# Side-chain replacements in a minibinder against bacterial YbeY

Target, bacterial endoribonuclease YbeY: MKIIIVNEQSDLEIDENLIKNQVEKILEKENIKTDELILYFVNEKTIKDLHNKFFNDPSLTDCISLPIDSITSKESHHILGEVFICPSVAVKYAKKNKLDPHFENTYYIIHSLLHLMGYDDIDKNDRVIMKKKEKEIIEHLKETNLL

Starting minibinder: SQDKMRKIYRLAYKKVFTAFVKNSDSEKYKKVVVEILEEAVKEFEQAIKDAPEEEKEVVKEMKKEQMGELVKLALMLAPKEPTPDFVEKLEGLQ

Every structure and binding effect described here was computed rather than measured.

## 1. F17R

F17R made a much poorer predicted binder than the start. The binder's F17, in helix 1, lay against target F54, L66, E82 and F84, whereas the arginine mutant could not be placed reliably. Burying a charge in this largely hydrophobic patch was probably too costly, even with an acidic residue nearby.

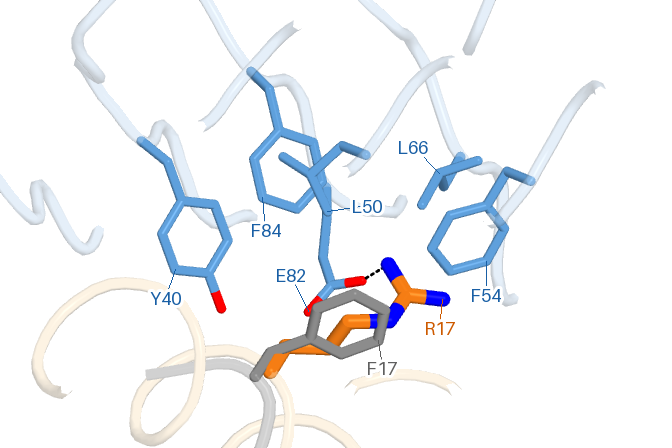
F17R, with the old side chain in gray, the new one in orange and target residues, including F54, L66, E82 and F84, in blue. Throughout, dashed lines are the polar contacts of just the one model drawn; a bond that most other predictions lack is treated as absent in the text.

## 2. M76E

The calculation strongly disfavored M76E, in helix 3. Both residues made a backbone hydrogen bond to target K53, but glutamate lost methionine's packing against target F54. A likely problem was the carboxylate itself, which is poorly suited to sitting beside an aromatic surface.

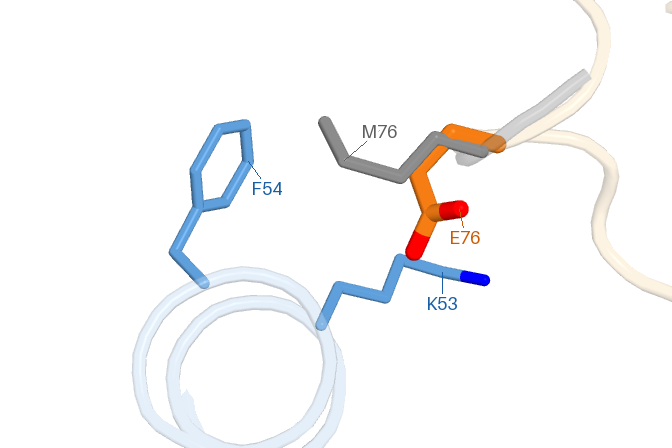
M76E beside target K53 and F54.

## 3. L77K

L77K, also in helix 3, was predicted to weaken binding greatly. Leucine only grazed target L50, K53 and F54, yet the mutant had no dependable bound arrangement. Such light contacts hardly explain the loss, although repulsion between the new lysine and target K53 may have contributed.

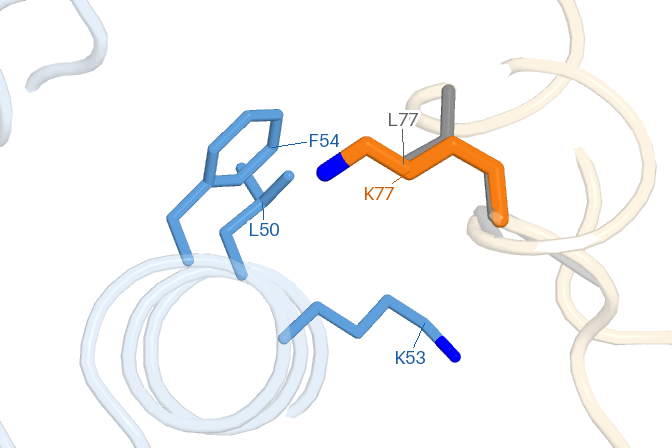
L77K laid onto the earlier design's pose, near target L50, K53 and F54.

## 4. T18S

With T18S, predicted binding was sharply reduced. This helix 1 threonine had hydrogen-bonded to target Y40, and the serine mutant gave no trustworthy complex. Serine retains a hydroxyl, so that group alone was apparently insufficient. Threonine's extra bulk may have helped orient it.

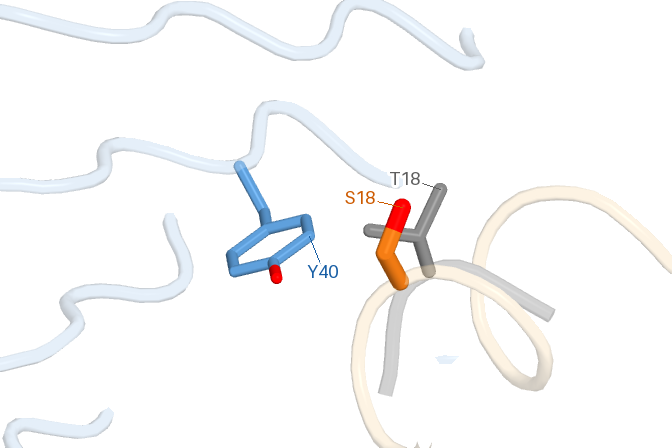
T18S next to target Y40.

## 5. K22M

The K22M mutant was expected to be a far weaker binder. In helix 1, lysine rested against target E8, while with methionine the binding mode became uncertain. Methionine has similar reach but no charge, which suggests that a positive group near this glutamate mattered.

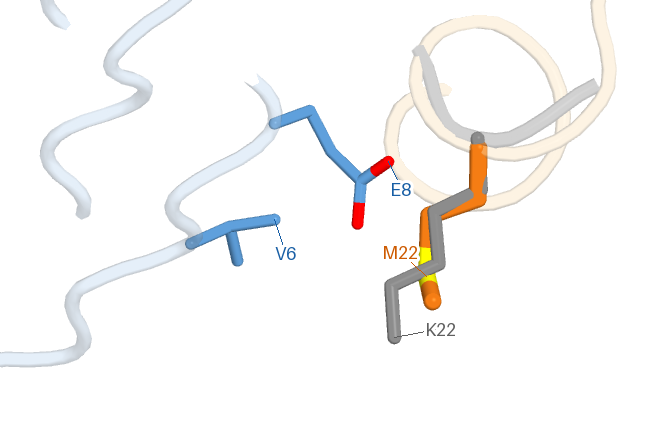
K22M with target V6 and E8.

## 6. R10V

R10V improved predicted binding, and this mutant replaced the start as the current lead. Valine kept arginine's contact from helix 1 to target I79, and binder R6 gained packing against target E75. The benefit could have come from that neighboring adjustment, or from removing a bulky charged group that had no salt-bridge partner on the target.

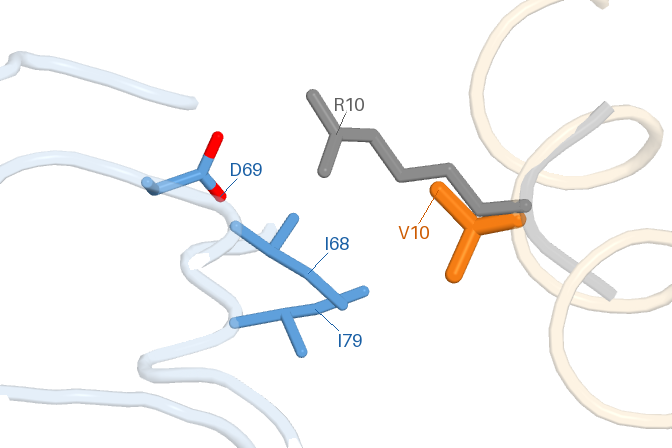
R10V near target I68, D69 and I79.

## 7. F20N

Compared with the current lead, F20N was a much poorer predicted binder. The phenylalanine reached from helix 1 to T46, D49, L50 and K53 on a target helix, and no convincing complex emerged without it. Small, polar asparagine presumably could not cover the same surface.

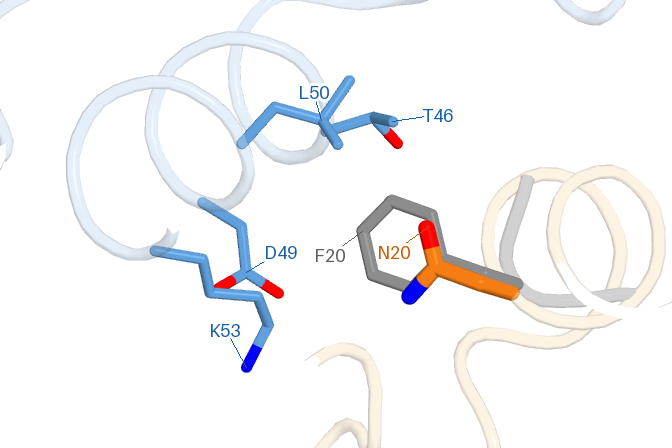
F20N superimposed on the earlier design's pose, with target T46, D49, L50 and K53.

## 8. T18W

T18W left predicted binding essentially unchanged and was not kept. Tryptophan preserved a hydrogen bond to target Y40 and also packed against it. Elsewhere, binder R6 gained a hydrogen bond to the backbone of target H77, and binder K22 formed a salt bridge with target E8. The site evidently had room for a large hydrogen-bonding residue, though the added contacts brought no net advantage.

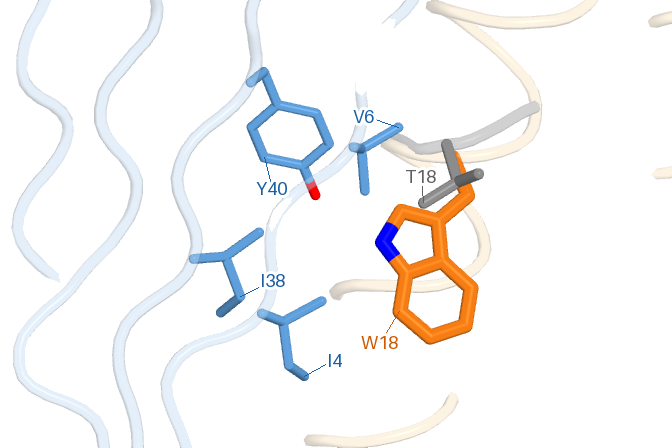
T18W among target I4, V6, I38 and Y40.

## 9. D3Y

Near the start of helix 1, D3Y was heavily disfavored by the calculation. Aspartate's hydrogen bond to target S76 gave way to tyrosine packing against S76 and H77, and binder T18 lost its hydrogen bond to target Y40. Those losses may have outweighed a new hydrogen bond from binder R6 to the target H77 backbone and a salt bridge from binder K22 to target E8.

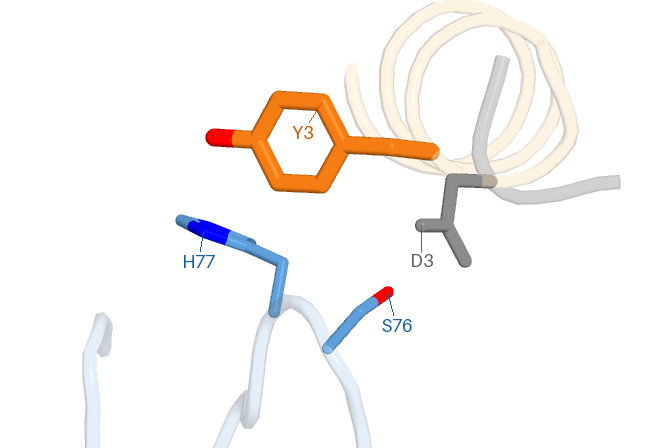
D3Y beside target S76 and H77.

## 10. K22N

Predicted binding fell steeply with K22N. Lysine had leaned on target E8, and the asparagine mutant could not be positioned with confidence. Both a hydrophobic and a polar replacement had now fared badly, supporting the inference that this site favored a long, positive side chain.

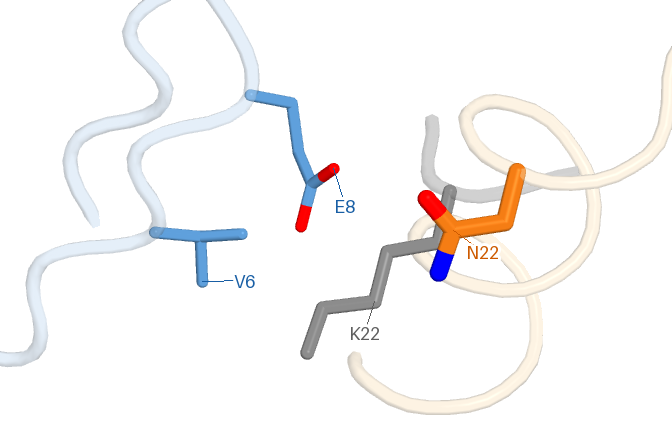
K22N near target V6 and E8.

## 11. D3L

D3L was a poorer predicted binder than the current lead. Leucine touched target S76 but could not reproduce aspartate's hydrogen bond, and new packing between binder Y13 and target E82 did not compensate. As with tyrosine, simple packing seemed a poor substitute for a polar contact with this loop.

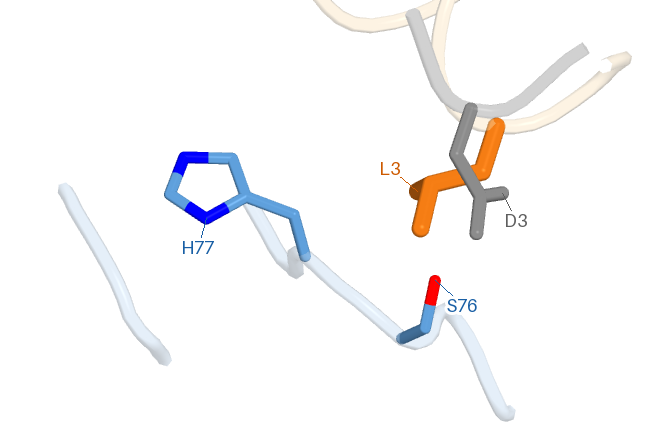
D3L with target S76 and H77.

## 12. A78G

The loop replacement A78G made no appreciable difference to predicted binding and was set aside. The hydrogen bond to target K53 survived, consistent with its coming from the binder's backbone. Binder R6 gained a hydrogen bond to the target H77 backbone, while binder F20 lost contact with target T46.

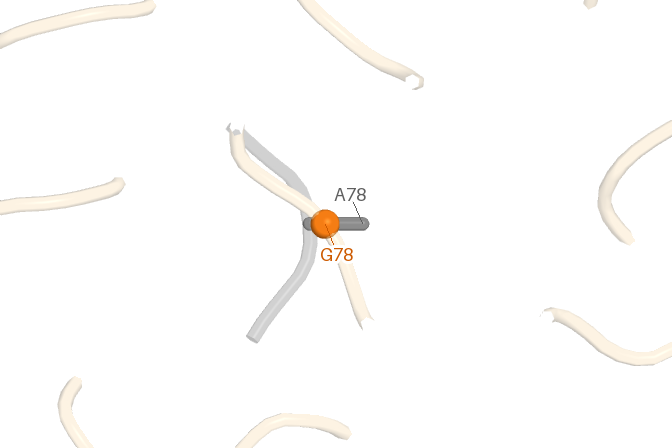
A78G, with no target residue close enough to be drawn.

## 13. K14V

K14V was predicted to strengthen binding substantially, making R10V/K14V the current lead. This helix 1 lysine had touched target E36 and I38, forming a salt bridge with E36, and valine retained only the I38 contact. Binder T18 gained a backbone hydrogen bond to target Y40 and binder R6 bonded to the target H77 backbone, while binder M76 lost its backbone bond to target K53.

A compact hydrophobic residue probably let the helix settle better against the target's strand. Salt bridges do not always repay the cost of stripping water from their charges.

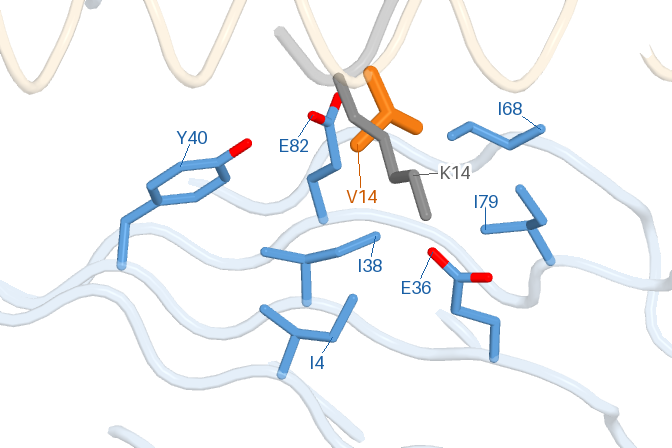
K14V amid target residues including E36, I38, Y40 and I79.

## 14. F17T

Predicted binding was about the same with F17T, so the current lead kept phenylalanine. Threonine gave up target F54 and L66, still touched E82 and F84, and added Y40 packing and a hydrogen bond to E82. Binder M76 regained its backbone bond to target K53, but binder Y13 and F20 lost target I68 and T46, respectively, and binder D3 approached the like-charged target E75. The new hydrogen bonds may have offset the lost packing, letting a small neutral residue serve where arginine had not.

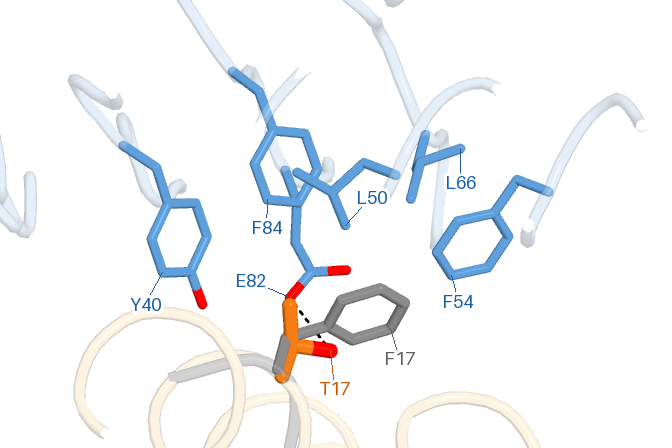
F17T surrounded by target Y40, L50, F54, L66, E82 and F84.

## 15. M76Y

The calculation neither favored nor disfavored M76Y, which was not carried forward. Methionine's contact with target F54 was exchanged for packing against target K53 and a hydrogen bond to its backbone, while binder A78 lost its own bond to K53. Contact with F54 thus appeared replaceable, pointing to charge as glutamate's earlier problem.

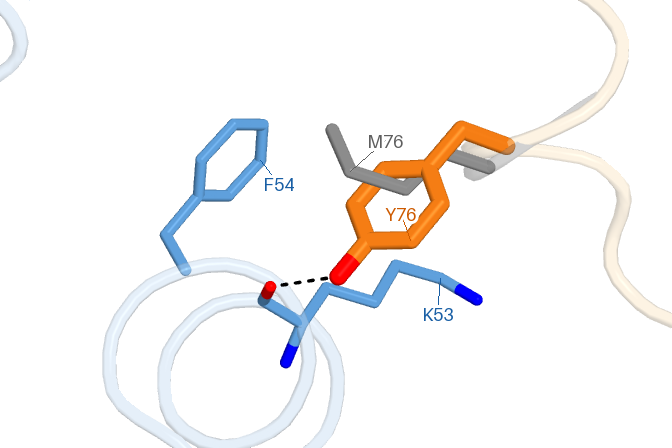
M76Y next to target K53 and F54.

## 16. V10K

V10K gave a better predicted binder and became the current lead. Where valine had touched target I79, lysine packed against target I68 and D69, formed salt bridges with D69 and E75, and hydrogen-bonded to the H77 backbone. It largely took over from binder R6, which lost its D69 salt bridge, E75 packing and H77 bond. Binder L77 also gained a backbone hydrogen bond to target K53, while binder D3 came near the like charge of target E75.

Lysine apparently suited these acidic loop residues. The original arginine had made no such salt bridges, so side-chain shape or the intervening K14V replacement probably mattered alongside charge.

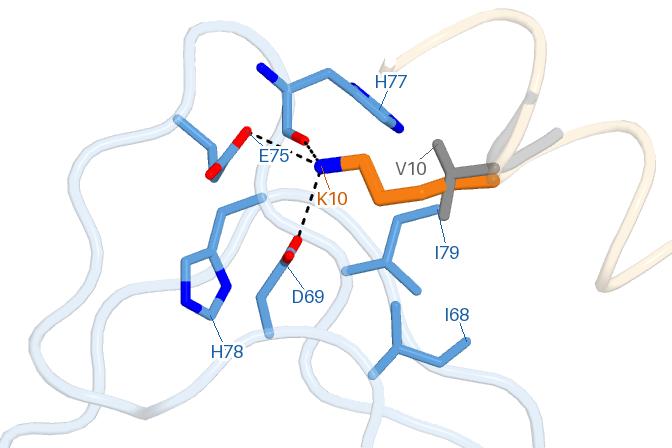
V10K with target I68, D69, E75, H77, H78 and I79.

## 17. V59N

V59N, in helix 3, was expected to bind about as well as the current lead and was not adopted. Neither residue made a persistent contact with the target, which plausibly explains the indifference.

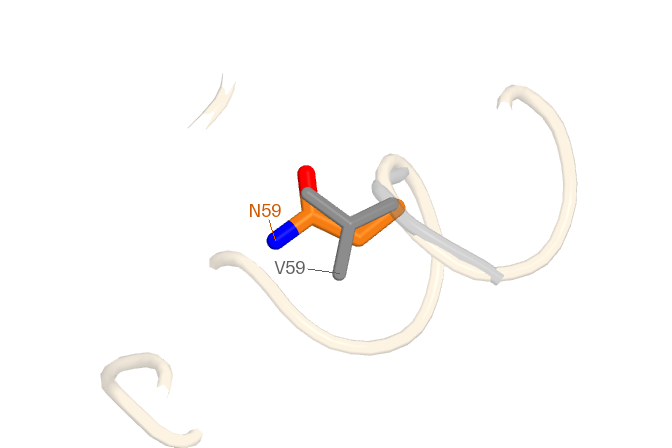
V59N, with no target residue near enough to appear.

## 18. L11F

With L11F, predicted binding was effectively unchanged, and leucine stayed. In helix 1 it had only brushed target E36, H77 and I79, whereas phenylalanine packed against H77 and I79. Extra contact at this seemingly peripheral site offered no clear benefit.

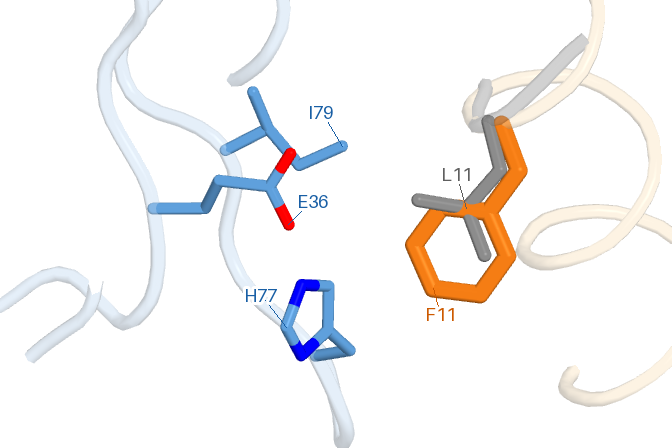
L11F near target E36, H77 and I79.

## The best design and what YbeY wants from a binder

The best design, from mutant 16, differed from the start by R10K/K14V and was a far better predicted binder, with a confidently modelled interface.

Final sequence: SQDKMRKIYKLAYVKVFTAFVKNSDSEKYKKVVVEILEEAVKEFEQAIKDAPEEEKEVVKEMKKEQMGELVKLALMLAPKEPTPDFVEKLEGLQ

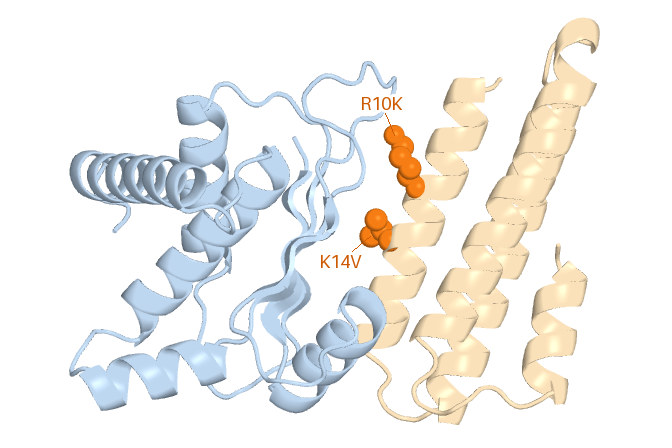
The final complex, with the target in pale blue, the binder in pale orange and side chains that differ from the start as orange spheres.

Binder helix 1 carried most of the interface. The predictions favored a compact hydrophobic residue at position 14 against target I38 and, with that in place, lysine at 10 facing target D69 and E75. They also favored keeping aromatic F20 against the target helix, positive K22 beside target E8, and aspartate at 3 near target S76. Position 17 accepted phenylalanine or threonine by target E82 and F84, and position 18 accepted threonine or tryptophan as a hydrogen-bonding partner for target Y40.

Binder positions 76 to 78 added packing and backbone hydrogen bonds around target K53 and F54. Methionine or tyrosine served at 76, leucine at 77, and alanine or glycine at 78.

The calculations argued against arginine at 17, glutamate at 76 and lysine at 77, all charges near the target's hydrophobic F54 patch. They also disfavored shrinking 18 to serine or 20 to asparagine, and removing the charge at 3 or 22. Extra contacts alone did not reliably improve predicted binding.